Q: The target is ribosome-binding factor A from Candidatus Berkelbacteria: MSHRQEKLSALFKKEISILIQETIPEEMGIVTLTELELTANIKEAKVYISLLDKSKEKEALKILNANSKGFQYFLGRKFRMKFTPKLIFLIDHGLDNIEKIDKILRKVSKK

The starting antibody Fv, numbered sequentially along each chain, is: VH: QVQLQQPGTDLVKPGASVKLSCKASGYDITYQYIHWVKQRPGQGLEWIGNIYGYNGKTNQNEKFKNKATLTVDKSSSTAYMHLSSLTSEDSAVYYCAIIWFLNLYWGQGTTLTVSS VL: DIVMTQSQKFMSTSVGDRVSVTCKASQNVGDRLAWYQQKPGQSPKALIYSATDRMSGVPDRFTGSGSGTDFTLTISDVQSEDLTEYFCEQHNRRLRTFGGGTKLEIK

Computed backbone of the complex, before any changes:
């Protein structure tokens, strides 16, 4: 089960990254899929994204979540799944946390 | 069921302008690109450009930047292409298309004839 | 601009044959390559996305192959309805360009 979930997660990451590229308007800048979390029952997939332009985060989520059912339908047909996980797009704050910690360490180091 | 409805034909005189329409049904174009493609008889396909339904922002082939103007009315789910200063070189089939399963899904096309 | 070249404009074949339609990109497009079929008087219909993946409902006699710059659409066991025109299309940089088309004809 864990091995199958890992393979499915990798396939989903690849296809969803393509779908994001084709869906997001160019002026949003760079939008990156950073992590994908399948729930244990495979009913939901949390898709974490990061934007270079942080001011566009709300708009990007609005666009992607408005398209989530279409993406779900695509994945179900491509991978011939009877039940396809619901996609939920979320902002990945992990990169922001790493940057924050790095800034703190650099400040401490300089002092 | 997704459909892109385009008028079948349009006949116009040289030097005139025309506004071609593409109405989406069974599909919300708000958060999608609508693409336009030209095909002259017996020739290949030329990508004209696209427009994003939500904000009306466009990307256009430089060849068409002074020929075609793209607009969208998201409340009616209709995209438009305005062609100006028509010549016989503009006689073609014009398709609208959307992204569906990572590929273009095409309307039926409008055959534009520019003739005196 | 990325130029897509289909070197053969016409190809003669017979029902039951295997035929390969080629498409060459002027730059590396990765796998951002699609194949379309267009019957006379109809709009194009997608056959292959991501260079190798069949659209739902496309018969398995249609096979896409290649990556980067050289791509092939292979039709095994050609049927009479396959004797029509095929276009490749790249979309690596949002600007889309098409091959000139290859028409399959009965011989």

A: All structures and binding outcomes here are computed, not measured.

Q: Round 1 makes the heavy-chain swaps Y31→F, K57→S and F101→W. Y31 rests against the target's K62, I63 and A66, K57 against its E27, and F101 against its Y73, F74 and R77. What happens?

A: The variant ranks far lower, with no reliable placement on the target. Tryptophan may crowd its site, or serine may miss lysine's attraction to E27, but these effects cannot be separated. The starting design remains the reference, the best so far, on which each round builds.

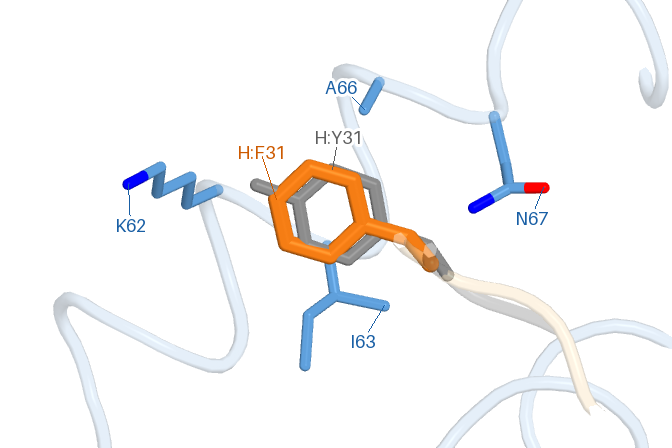
Heavy-chain Y31→F beside K62, I63, A66 and N67, with the old side chain gray, the new one orange and target residues blue. In every panel, a dashed line is a polar contact in that particular model; a bond that most other predictions lack is treated as absent in the text.

Q: Round 2 combines heavy-chain Y52→R and I99→L with light-chain R32→K. Y52, in CDR-H2, hydrogen-bonds to the target's T23 backbone and lies against its P25. I99 grazes target E22, and R32 touches target I18.

A: This set is expected to hurt badly, and its binding geometry is uncertain. Flexible, charged arginine may be a poor substitute for a ring against proline.

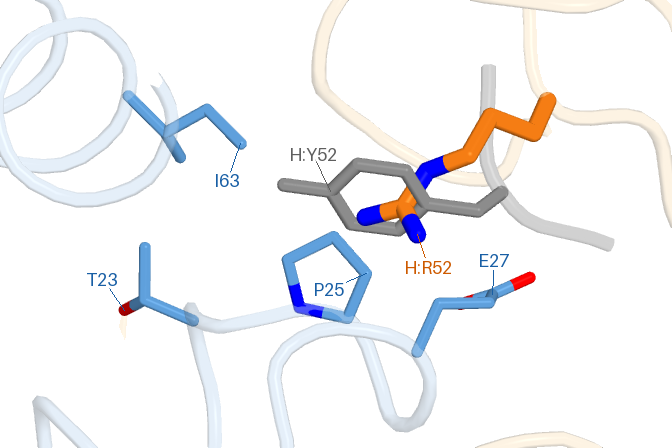
Heavy-chain Y52→R near target T23, P25, E27 and I63.

Q: Round 3 tries heavy-chain Y33→F and K57→Q with light-chain S56→T. Y33 meets the target's P25 and hydrogen-bonds to its E26 backbone, K57 touches its E27, and S56 hydrogen-bonds to its R77.

A: Although the swaps look mild, the design ranks far lower. Without a trustworthy model of the complex, contacts cannot explain why.

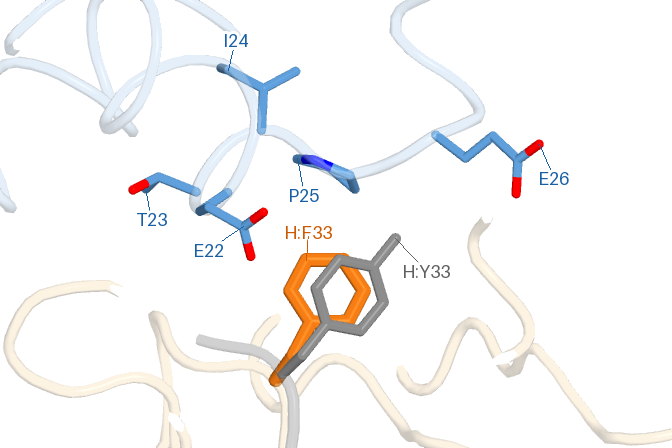
Heavy-chain Y33→F, overlaid on the reference pose, with target residues E22 through E26.

Q: Round 4 has heavy-chain L102→W and light-chain R32→L and D53→I. L102, in CDR-H3, nestles among target I18, L19 and F74. R32 touches target I18, and D53 forms a salt bridge with target K78.

A: It ranks lower, and no dependable pose emerges. Isoleucine cannot keep the salt bridge, and tryptophan may be too bulky for leucine's hydrophobic niche.

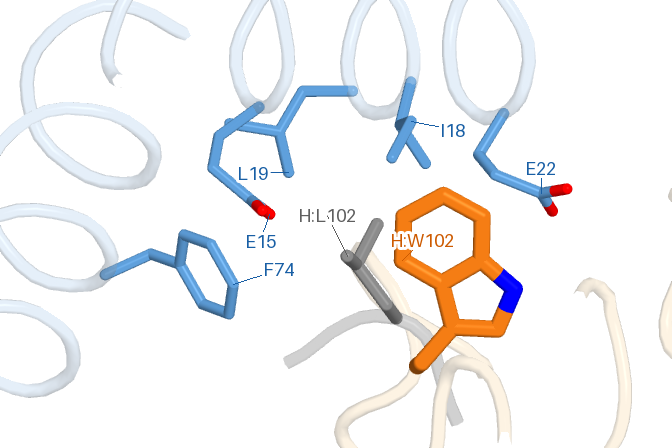
Heavy-chain L102→W, overlaid on the reference pose, among target E15, I18, L19, E22 and F74.

Q: What about round 5, with heavy-chain Y33→N and light-chain D31→R and S50→G? Y33 contacts the target's P25 and E26, D31 just brushes its K14, and S50 has no lasting partner.

A: The combination is expected to hurt greatly, leaving the placement unresolved. Losing the ring at heavy-chain 33 could matter, as could bringing a positive charge near target K14.

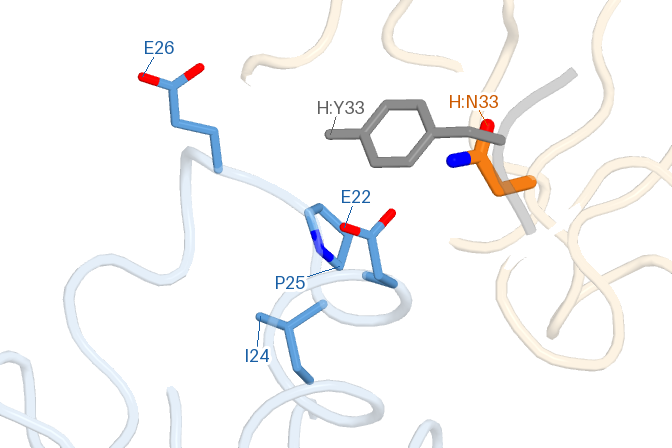
Heavy-chain Y33→N beside target E22, I24, P25 and E26.

Q: Round 6 brings heavy-chain Y31→E and Y52→L with light-chain R94→M. Y31 covers target K62, I63 and A66, and Y52 meets target T23 and P25. R94, in CDR-L3, hydrogen-bonds to the target's backbone at Q21 and I24 and touches its E26.

A: The result ranks far lower, with no convincing pose. Removing both aromatic rings and a hydrogen-bonding arginine plausibly strips away too much of the interface.

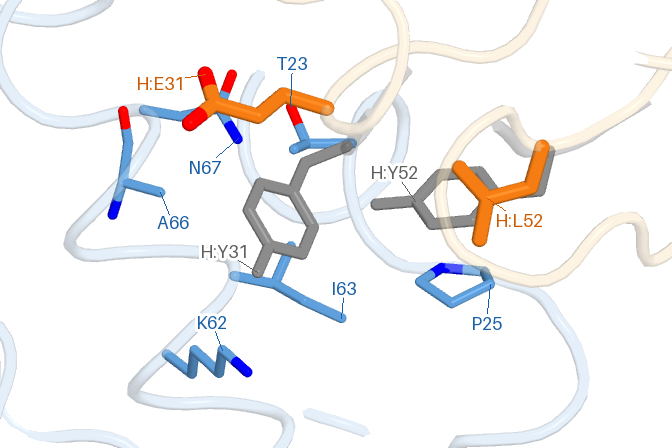
Heavy-chain Y31→E and Y52→L, overlaid on the reference pose, near target T23, P25, K62, I63, A66 and N67.

Q: Round 7 is heavy-chain F101→L alone, replacing the CDR-H3 ring that lies against target Y73, F74 and R77.

A: It ranks about level, so the reference stays. Leucine keeps the target's Y73 and F74 and trades R77 for G70, while light-chain R32 loses target I18. This helical patch apparently accepts a nonpolar side chain without a ring.

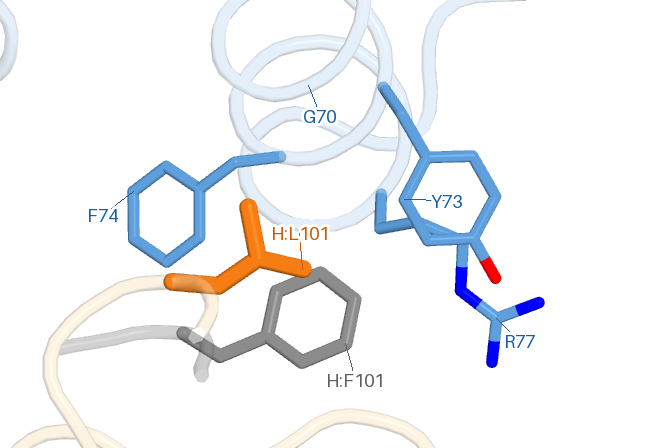
Heavy-chain F101→L with target G70, Y73, F74 and R77.

Q: Round 8 is heavy-chain Y52→N alone, at the tyrosine that bonds to the target's T23 backbone and leans on its P25.

A: This one swap is expected to hurt severely, and the complex can no longer be modelled with confidence. Asparagine can form hydrogen bonds, but it is short and probably cannot replace the ring's broad contact with proline.

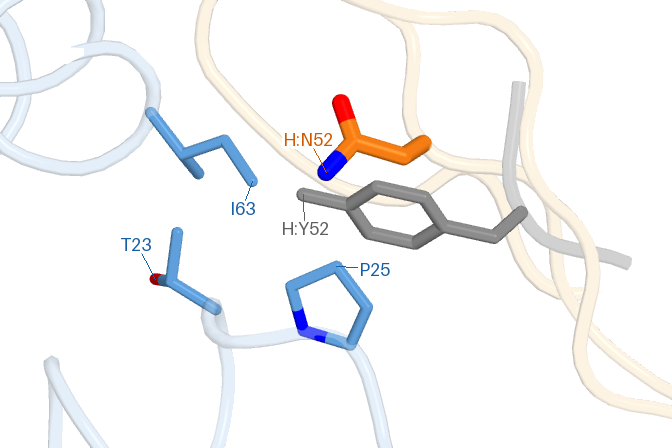
Heavy-chain Y52→N near target T23, P25 and I63.

Q: Round 9 joins heavy-chain Y31→F with light-chain Y49→W and R94→V. Y31 sits on target K62, I63 and A66, the framework residue Y49 on target F74, and R94 reaches target Q21, I24 and E26.

A: The design ranks far lower and finds no clear position. Tryptophan might not fit beside F74, and valine lacks arginine's reach and charge, but neither is tested alone.

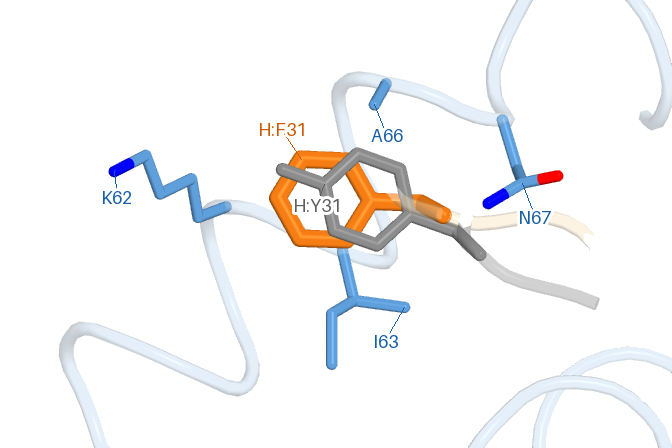
Heavy-chain Y31→F facing target K62, I63, A66 and N67.

Q: Round 10 makes heavy-chain Y31→L, Y52→N and Y54→N. Y31 contacts the target's K62, I63 and A66, Y52 its T23 and P25, and Y54 only skims its E59 and K62.

A: It ranks far lower, without a credible pose. Y52→N does that much by itself, so little can be learned about the other swaps.

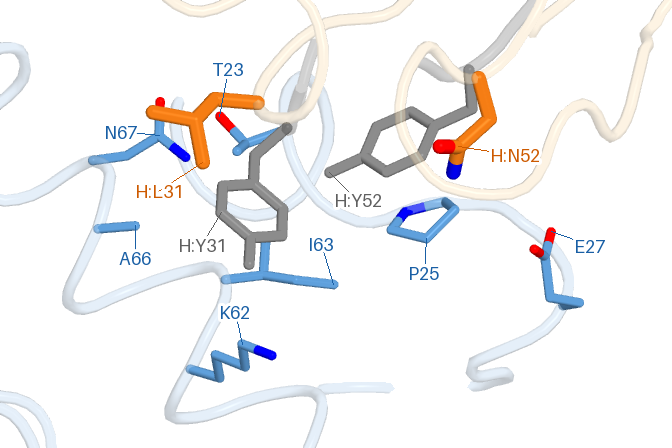
Heavy-chain Y31→L and Y52→N, overlaid on the reference pose, with target T23, P25, E27, K62, I63, A66 and N67.

Q: Round 11 is heavy-chain Y52→F alone. The ring lies on target P25, and the swap removes the hydroxyl that bonds to the target's T23 backbone.

A: This ranks higher and becomes the reference. F52 touches both P25 and I63 of the target, and heavy-chain Y33 takes over the T23 bond while leaving P25. Light-chain D31 gains a salt bridge to target K78, and the light-chain R54 backbone bonds to target R77. Heavy-chain F101 and L102 lose target R77 and L19, respectively. Set beside asparagine, this suggests that position 52 needs a nonpolar ring more than a hydrogen bond.

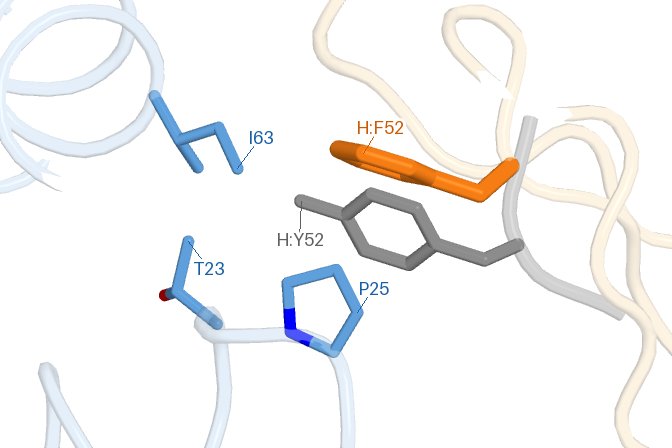
Heavy-chain Y52→F with target T23, P25 and I63.

Q: Round 12 tries heavy-chain Y31→I and L102→M with light-chain R54→H. Y31 covers target K62, I63 and A66, and its backbone bonds to target N67. L102 now touches target Y73 and F74, and the R54 backbone bonds to target R77.

A: Together they are expected to hurt heavily, and the pose becomes unreliable. Branched isoleucine may cover the helix less well than a flat ring, though the other swaps could be responsible.

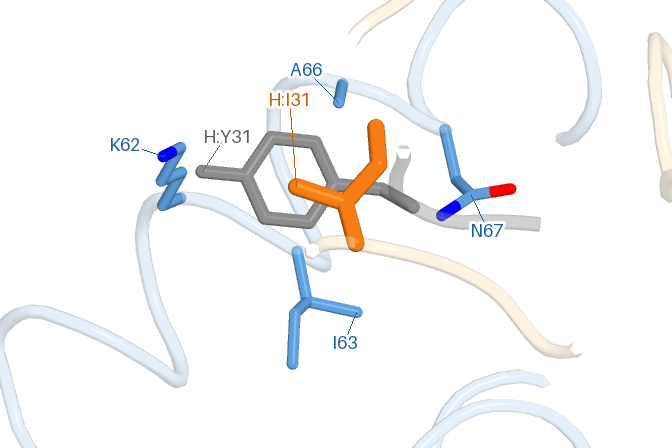
Heavy-chain Y31→I against target K62, I63, A66 and N67.

Q: Round 13 returns to heavy-chain F101→L alone. In this reference, F101 touches only target Y73.

A: Here it ranks lower and is not kept. L101 reaches the target's Y73 and F74, heavy-chain W100 gains its Y73, and heavy-chain L102 gains its L19 and E22. However, heavy-chain Y33 loses its bond to target T23, which may outweigh the extra packing. A swap that is neutral in one design can be costly in another.

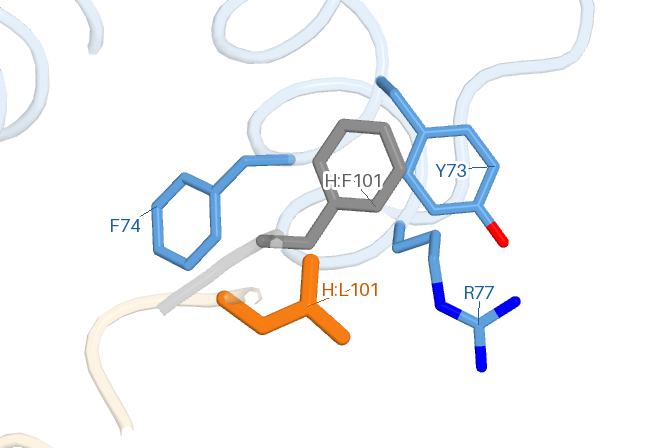
Heavy-chain F101→L near target Y73, F74 and R77, with the old binder overlaid on the new pose.

Q: Round 14 combines heavy-chain Y33→F and F101→L with light-chain M55→Q. Y33 bonds to the target's T23 backbone, F101 touches its Y73, and M55 grazes its R77.

A: The trio is expected to help, and all three enter the reference. The binder shifts, with F33 against target P25, L101 against target Y73 and F74, and Q55 making no persistent contact. Heavy-chain W100 gains target Y73, and heavy-chain L102 gains target I18 and L19. Light-chain D31 loses its salt bridge to target K78, while light-chain R32 loses its bridge to target E15 and its packing against target E22.

Perhaps phenylalanine at 33 suits a pose that leaves tyrosine's hydroxyl unpaired. Still, both heavy-chain swaps also appear in lower-ranking variants, so the credit belongs to the combination.

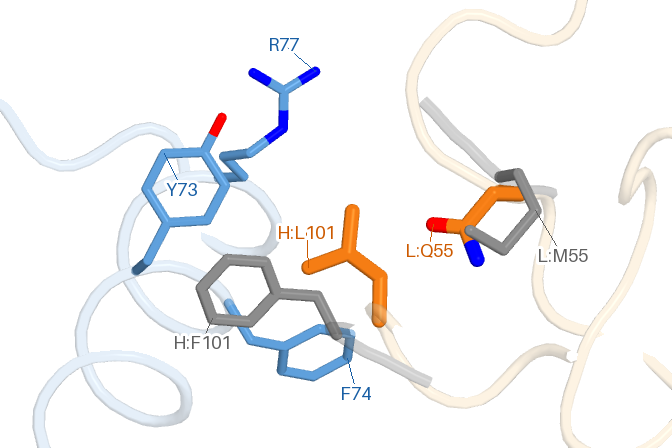
Heavy-chain F101→L and light-chain M55→Q near target Y73, F74 and R77, with the old binder overlaid on the new pose.

Q: Round 15 makes heavy-chain F33→Y and F52→Y with light-chain R32→Y. Both phenylalanines touch target P25, and F52 also touches target I63. R32 packs against and hydrogen-bonds to target Q21, and forms a salt bridge with target E22.

A: The variant ranks lower and is dropped. The heavy-chain tyrosines regain their bonds to the target's backbone at E26 and T23, but position 52 loses I63. Light-chain Y32 keeps Q21 without the salt bridge. The restored hydrogen bonds seem not to repay those losses.

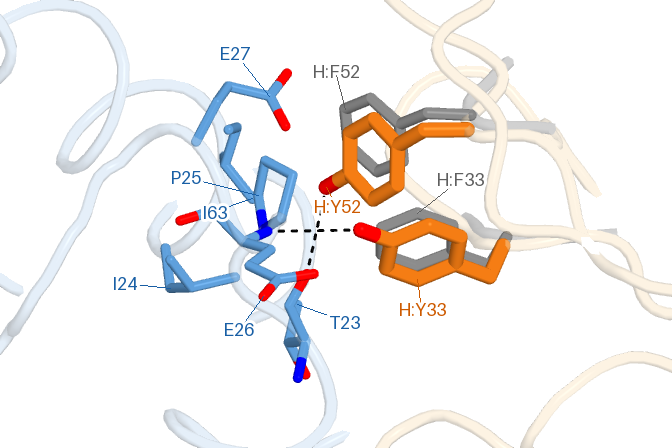
Heavy-chain F52→Y and F33→Y with target residues T23 through E27 and I63.

Q: Round 16 is heavy-chain Y31→F alone. This CDR-H1 tyrosine lies across target K62, I63 and A66, with its backbone bonded to target N67.

A: The ranking is essentially unchanged, and the reference keeps tyrosine. Phenylalanine preserves all those contacts, so the hydroxyl looks dispensable. The drops in rounds 1 and 9 may therefore come from the accompanying swaps, although the background differs.

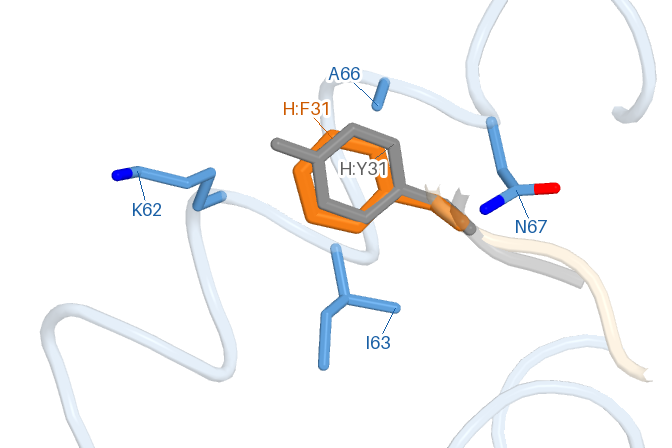
Heavy-chain Y31→F alongside target K62, I63, A66 and N67.

Q: Round 17 has heavy-chain Q32→K and G53→P with light-chain R94→K. Q32 hydrogen-bonds to target N67, while neither G53 nor R94 has a consistent target contact in this reference.

A: This design ranks higher and takes over as the reference. Heavy-chain K32 keeps the N67 bond, light-chain K94 touches target E26, and light-chain R32 regains its packing against target E22. Lysine may suit that acidic stretch, and P53, which makes no steady contact, may stiffen CDR-H2. Their separate contributions are unknown.

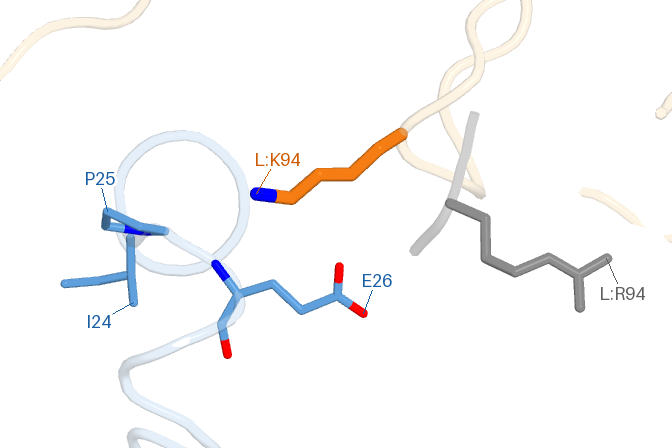
Light-chain R94→K near target I24, P25 and E26.

Q: Which design is best overall?

A: The round 17 design ranks far higher than the start and has a confidently predicted interface. It carries heavy-chain Q32→K, Y33→F, Y52→F, G53→P and F101→L, plus light-chain M55→Q and R94→K.

Its sequence is: VH: QVQLQQPGTDLVKPGASVKLSCKASGYDITYKFIHWVKQRPGQGLEWIGNIFPYNGKTNQNEKFKNKATLTVDKSSSTAYMHLSSLTSEDSAVYYCAIIWLLNLYWGQGTTLTVSS VL: DIVMTQSQKFMSTSVGDRVSVTCKASQNVGDRLAWYQQKPGQSPKALIYSATDRQSGVPDRFTGSGSGTDFTLTISDVQSEDLTEYFCEQHNRKLRTFGGGTKLEIK

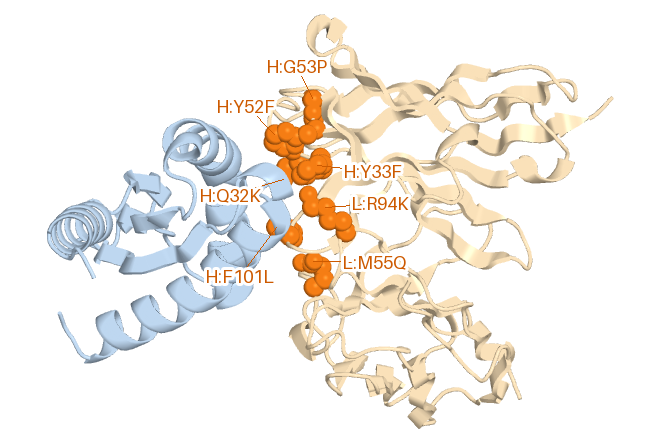
The final complex, with the target pale blue, the binder pale orange and side chains that differ from the start as orange spheres.

Q: What does this target want from a binder?

A: The predictions favor a nonpolar heavy-chain surface. The clearest preference is phenylalanine at heavy-chain 52, against the target's P25 and I63, with heavy-chain F33 also on P25 in the best design. Either tyrosine or phenylalanine at heavy-chain 31 covers the target's K62, I63 and A66. Heavy-chain W100, L101 and L102 together meet its I18, L19, Y73 and F74, although leucine at 101 depends on its companions.

Around that core, the favored design pairs charges: light-chain R32 and R96 with target E22, K94 near target E26, and D53 with target K78, despite the like charge of target E15 nearby. Heavy-chain K32 and N55 hydrogen-bond to target N67 and E27, and light-chain Y49 and S56 to target K78 and R77. Most of these are not tested individually.

The predictions argue most directly against a small polar residue at heavy-chain 52. Less certainly, since the evidence comes from combined swaps, they disfavor removing the rings at heavy-chain 31 and 33, putting tryptophan at heavy-chain 101 or 102, and neutralizing the light-chain charges at 32, 53 and 94.